Q: What surface does this nanobody cover on the bacterial 3-deoxy-D-manno-octulosonate 8-phosphate phosphatase KdsC?

The target is: MYNGLTERARAIRMVITDCDGVLTDNGVYYGAEGEILKRFSIRDGMGVERLRTLAGIATGIVTGEQSPSIRRRAEKLGIEECHLGISDKAAVLQSIACRRTLPLAAIAYIGDDINDLGAMSLAGLCACPTDALPEVKNRADFICTQAGGHGAFREFAELILAAHIKS

The starting nanobody is: QVQLVESGGGLVQAGGSLRLSCAASGSIKDANQVGWYRQAPGKQRELVAAITIPGKIYYADSVKGRFTISRDNAKNTVYLQMNSLKPGDTAVYYCNLFFATEGGFSAYWGQGTQVTVSS

Co-folded model of the target and the binder:
């Protein structure tokens, strides 16, 4: 459903993202001591910076994961809303909107898996990477052409930016 | 400026019903969101129900199936029908409107109405 997509994108004042499968490729690297690394895309990082500097749009991360690398990445990118270990993503998204005095129409969300569906249905505009689950694609307002961890977040960020930057 | 006045709160037994009304001093037809929030003592304010554009309706999971939000644009009034009330629904309920502005959104809030559900 892409009708009115630009109008909905123009209303966005904050972008909330899942981490695994959106900012990463859903790969986890395990060693003898457990999870070692996550890989993040530099292109997605620039999307976060461009949203902030060009449109004043903040980015938040909401994830069920507790991995310290996510917090370190959030710190590097200046992401203040970094919510780890979350089982109810929709509740956190609503809490963020409430604290920031924003309507739901002002919140964008990008996710890739079943546990993102609640947050996606709550957001004013929702997206998913090209490699998201079929059920998630069916619910998304915008399906990225890029995969998670390979520019999907950046693609969504640029869609929103285009609606805010008048030429 | 739009002013919002809530009514219909009060004390009710568990399992009972209440209907909250929110009268706006101006038109609500172009609001980006009309909604009801609640805040219990010591807790953060939470969104209970909202109608957004283009007419999408949100309910918090804790009230889904029991609460119904509606609006009457001709009367500039927003309603919250609350059925099967539980002690956990006890809170101050706030009516809220958001309107788009050139640089963002303007939020308008009522003063709140107390709802108390006794067990």

A: It covers a largely nonpolar patch around the target's Thr101 to Pro103 loop, flanked by helices bearing Gln94, Cys98, Leu104 and Leu122. Numbering is sequential along each chain, without an antibody scheme. All structures and binding outcomes here are computed, not measured.

Q: Each step mutates the template, the best nanobody so far. What does Lys56His do in CDR2?

A: It is predicted to be harmful. Lys56 hydrogen-bonds to the backbone of target Ala123, whereas the shorter histidine finds no lasting partner. A new bond from the binder's Gly103 backbone to target Arg13 apparently cannot compensate.

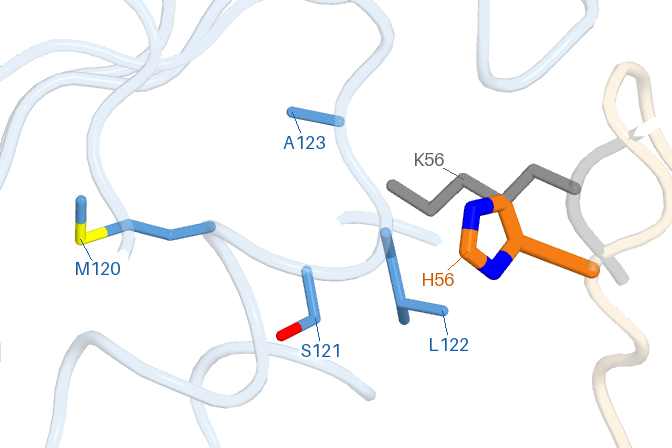
Lys56His near target Ser121, Leu122 and Ala123, with the old side chain gray, the new one orange and target residues blue. Here and below, any dashes link polar atoms that lie close in one sampled model; the text follows the consensus of the predictions, so the two can differ.

Q: What about Gln33Leu + Phe98Met, in CDR1 and CDR3?

A: The calculation strongly disfavors the pair. Gln33 rests on target Pro103 and hydrogen-bonds to the Leu104 backbone, while Phe98 lies against target Thr101, Leu102 and Pro103. Removing both the amide and the ring leaves no reliable pose, and neither mutation can be blamed individually.

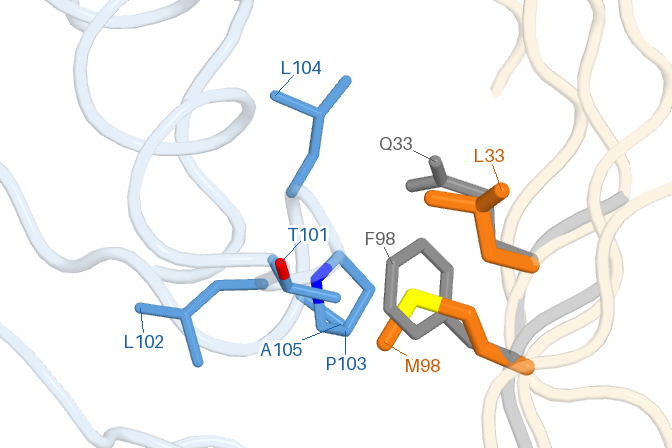
Gln33Leu + Phe98Met overlaid on the template's pose, beside target Thr101 to Ala105.

Q: And Lys29Ser in CDR1?

A: It is predicted to be harmless, with no real gain. Neither side chain keeps contact with the target, and the template stays.

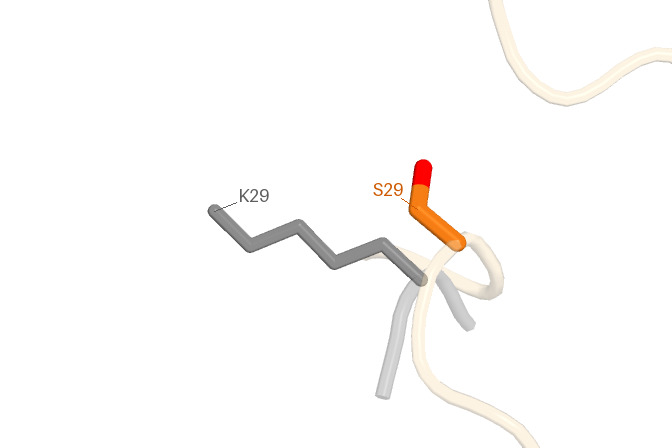
Lys29Ser, with no target residue near enough to draw.

Q: How does Lys56Arg fare?

A: It is predicted to destabilize the complex. The variant has no dependable pose to compare with lysine's bond to target Ala123, but positive charge alone seems insufficient here.

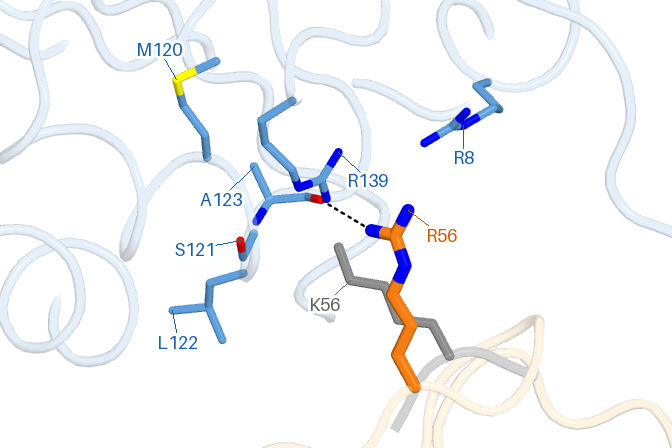
Lys56Arg near target Arg8, Ser121, Ala123 and Arg139.

Q: What happens with Phe98Ala?

A: It is predicted to be very harmful, and the binder's placement becomes uncertain. A methyl group presumably cannot replace the ring's broad cover of target Thr101 to Pro103.

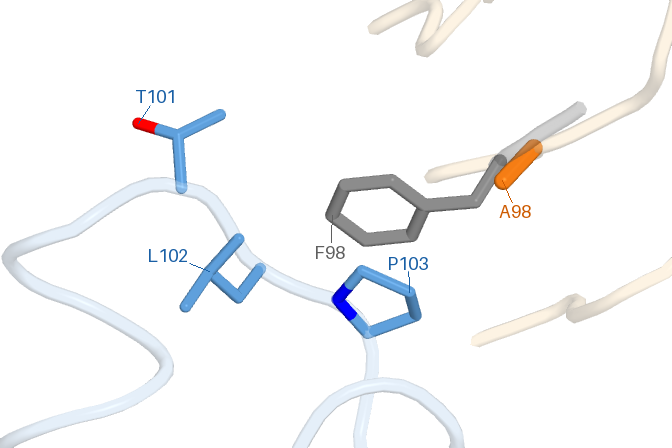
Phe98Ala overlaid on the template's pose, beside target Thr101, Leu102 and Pro103.

Q: And Phe98Tyr + Phe105Ala, both in CDR3?

A: Together they are predicted to destabilize the complex severely. One adds a hydroxyl to the ring on the target's loop; the other removes the ring lying on target Arg13, Pro103 and Ala106. No trustworthy pose emerges to separate their effects.

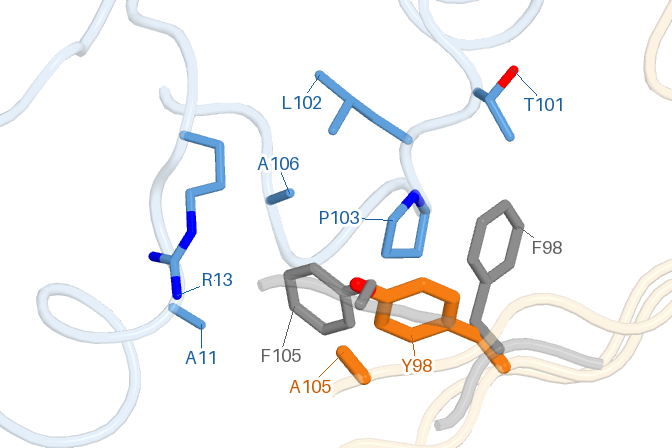
Phe98Tyr + Phe105Ala overlaid on the template's pose, near target Arg13, Thr101 to Pro103, and Ala106.

Q: What does Phe98Tyr do alone?

A: It is strongly disfavored by the calculation, again without a settled pose. The site against target Thr101 to Pro103 may lack room or a partner for the hydroxyl. This could account for the previous step, leaving alanine's effect at binder position 105 unknown.

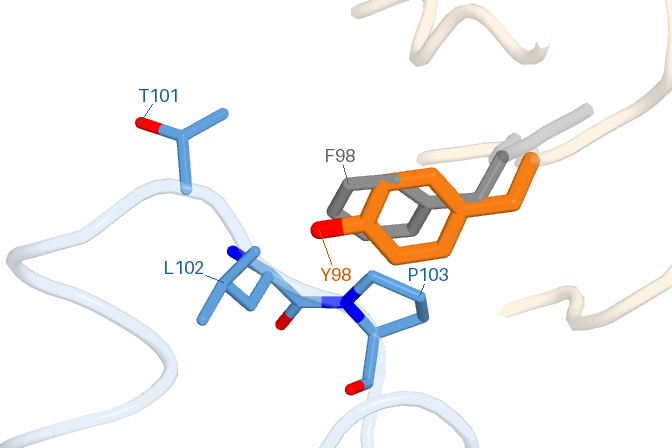
Phe98Tyr overlaid on the template's pose, beside target Thr101, Leu102 and Pro103.

Q: How about Lys56Glu?

A: The charge reversal is predicted to be harmful. The bond to target Ala123 disappears, although binder Tyr58 gains one to target Gln94, and the binder's Gly103 backbone one to target Arg13. Lysine's slender reach and terminal amine may suit this spot better than histidine, arginine or glutamate.

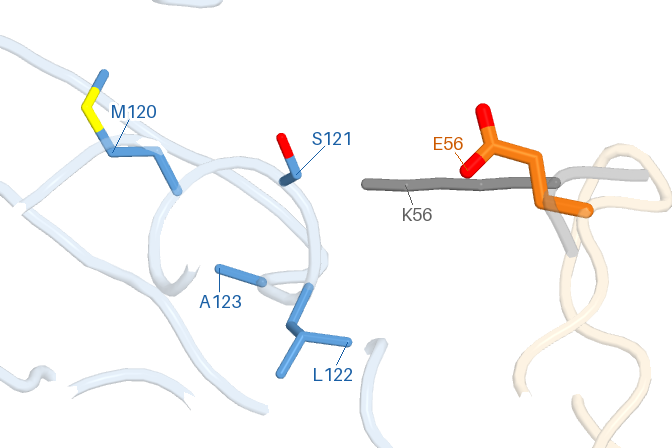
Lys56Glu near target Ser121, Leu122 and Ala123.

Q: What comes of Asn32Ile + Phe105Tyr, in CDR1 and CDR3?

A: The pair is predicted to stabilize the complex and becomes the template. Asn32 has no persistent contact, while isoleucine sits against target Pro103. Tyr105 keeps the ring's packing on target Arg13, Pro103 and Ala106 and adds a hydrogen bond to the Ala11 backbone. Either mutation, or both, could supply the gain.

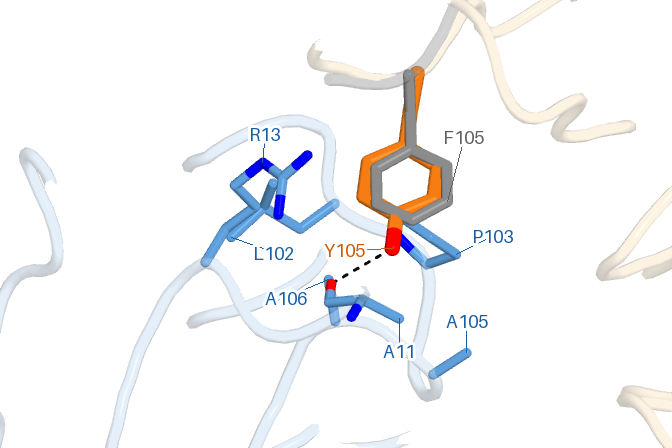
Phe105Tyr among target Ala11, Arg13, Pro103 and Ala106.

Q: What does Ile32Val do?

A: The calculation favors it, so valine is carried forward. Both side chains touch target Pro103, so the contacts do not explain the gain; perhaps the smaller one fits more easily.

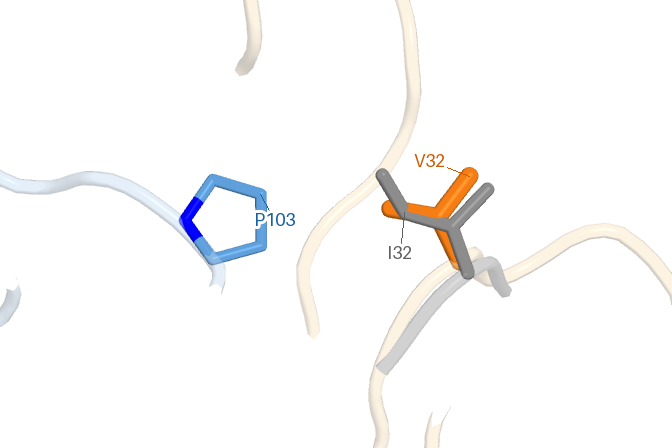
Ile32Val beside target Pro103.

Q: And Gln33Ser + Tyr105Ile?

A: This combination is disfavored by the calculation. Ser33 only grazes target Pro103 and loses the bond to Leu104; Ile105 keeps tyrosine's packing partners but cannot bond to target Ala11. The pose shifts: binder Thr52 moves from target Leu104 to Ala105, and binder Ile53 and Pro54 meet target Arg8. Binder Val32 and Tyr37 leave target Pro103 and Cys98, respectively. The loss cannot be assigned to one mutation.

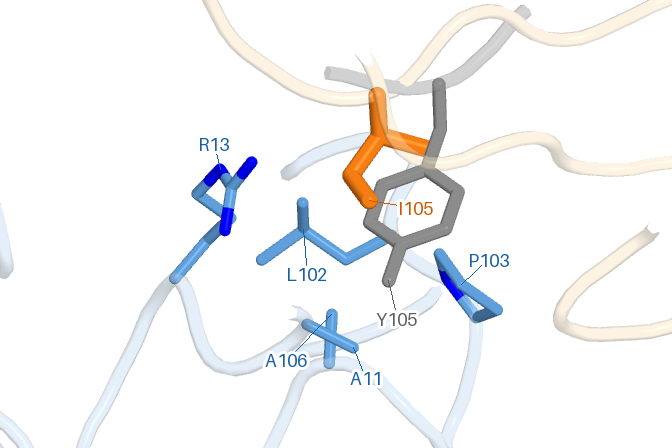
Tyr105Ile among target Ala11, Arg13, Pro103 and Ala106.

Q: What about Tyr105Phe by itself?

A: The reversion is predicted to destabilize the complex. Phenylalanine still lies on target Pro103 and Ala106, but loses the Ala11 bond and the packing on Arg13. This isolates the hydroxyl, which seems to anchor the ring.

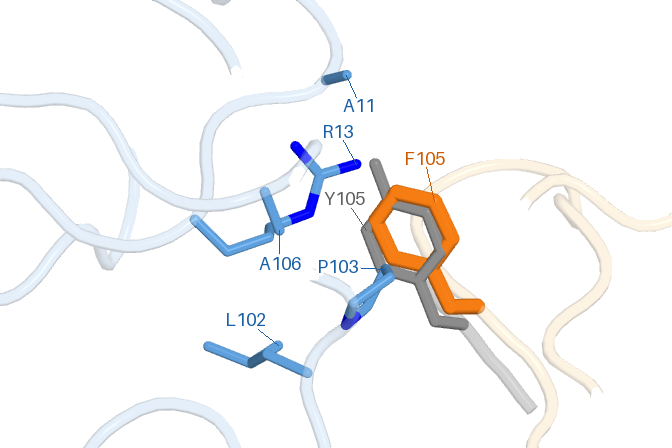
Tyr105Phe among target Ala11, Arg13, Pro103 and Ala106.

Q: How does Gly104Val fare in CDR3?

A: It is predicted to be very harmful. Glycine only brushes target Arg13, and valine makes no stable contact, a difference too small to explain the result. The binder's loop may need a backbone shape that glycine allows and branched valine resists.

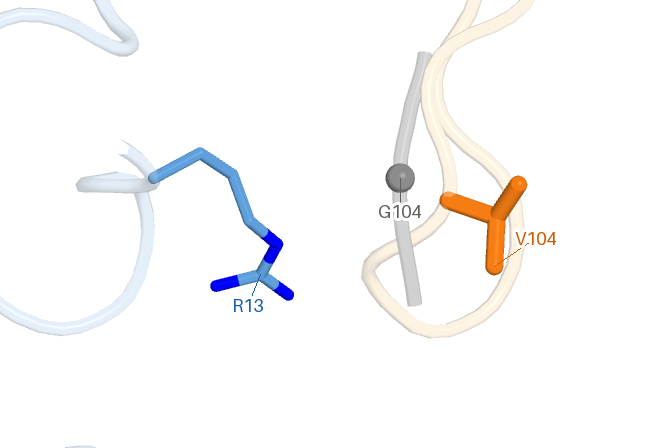
Gly104Val near target Arg13.

Q: And Gln33Glu?

A: The calculation is essentially neutral, so Gln33 stays. Glutamate keeps the contact with target Pro103 and the Leu104 backbone bond, adding packing on Leu104 and a bond to the Ala105 backbone. Binder Pro54 reaches target Arg8, and binder Asp61 no longer sits near the like-charged target Asp88, but binder Tyr37 loses target Cys98. These added contacts bring no net predicted benefit.

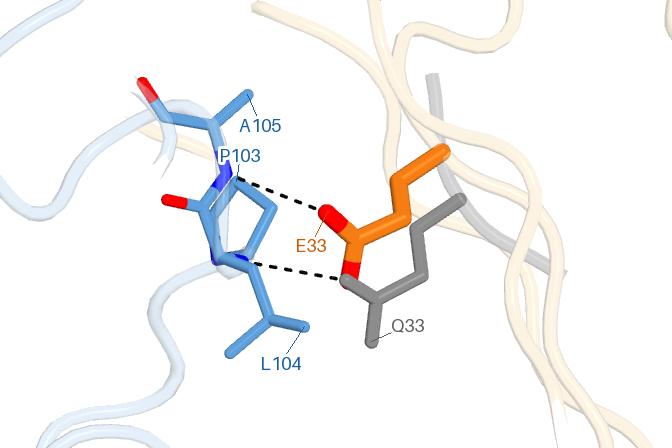
Gln33Glu beside target Pro103, Leu104 and Ala105.

Q: What does Phe98Ile do?

A: It is predicted to destabilize the complex greatly, leaving no credible pose. Being nonpolar seems insufficient: covering target Thr101 to Pro103 probably takes phenylalanine's particular flat shape.

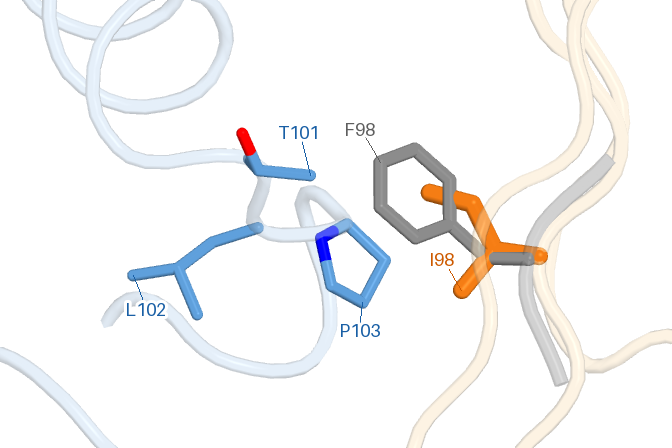
Phe98Ile overlaid on the template's pose, beside target Thr101, Leu102 and Pro103.

Q: What about Tyr58Lys in CDR2?

A: It is predicted to be helpful and is kept. In the template, Tyr58 leans only on target Leu122. Lysine lies against both Leu104 and Leu122 and hydrogen-bonds to the Ser121 backbone, plausibly pairing a greasy stem with a polar tip. Meanwhile, binder Thr52 leaves target Leu104, and binder Lys56 gives up the bond it makes to target Ser121 in this template.

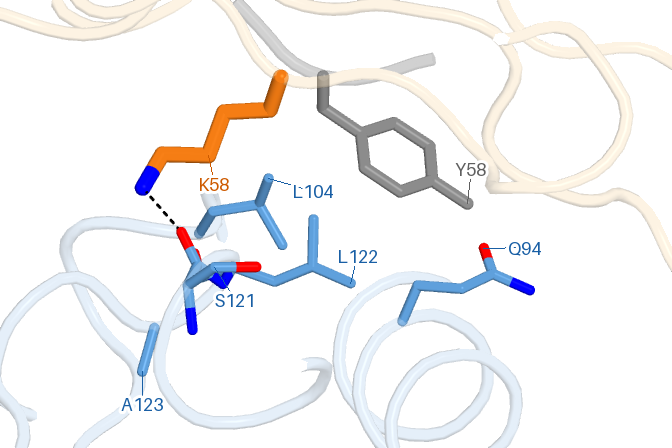
Tyr58Lys near target Gln94, Leu104, Ser121 and Leu122.

Q: Which design comes out best?

A: The one carrying Asn32Val + Tyr58Lys + Phe105Tyr. It is predicted to bind far better than the start, with a confidently modelled interface.

Its sequence is: QVQLVESGGGLVQAGGSLRLSCAASGSIKDAVQVGWYRQAPGKQRELVAAITIPGKIKYADSVKGRFTISRDNAKNTVYLQMNSLKPGDTAVYYCNLFFATEGGYSAYWGQGTQVTVSS

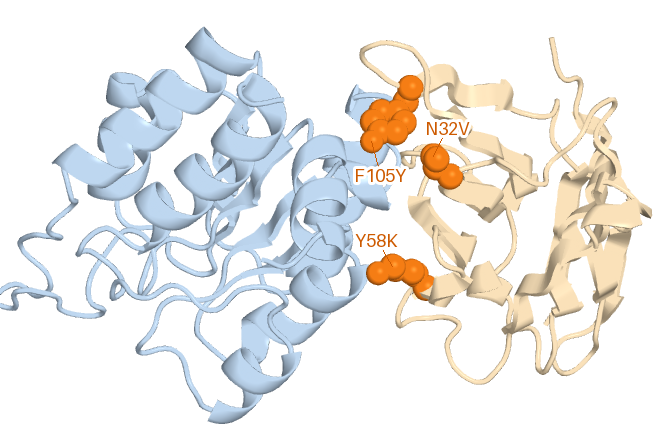
The final complex, with the target pale blue, the binder pale orange and side chains that differ from the start as orange spheres.

Q: What does this target want from a binder?

A: The predictions favor nonpolar cover around target Pro103, edged by hydrogen bonds to the target's backbone. On the binder, that means phenylalanine at 98, a compact valine at 32 and tyrosine at 105, whose hydroxyl reaches target Ala11. Glutamine or glutamate at 33 bonds to target Leu104, while lysine at 58 spans the target's leucines to reach Ser121. Framework residues Gln44, Arg45 and Leu47 meet the target helix at Ser95, Cys98 and Gln94, respectively, though their importance is untested.

The predictions argue most strongly against alanine, isoleucine or tyrosine at binder position 98 and valine in place of binder Gly104. They also disfavor histidine, arginine and glutamate at binder position 56, although that preference comes from the starting design; in the final model, Lys56 sits near the like-charged target Arg8.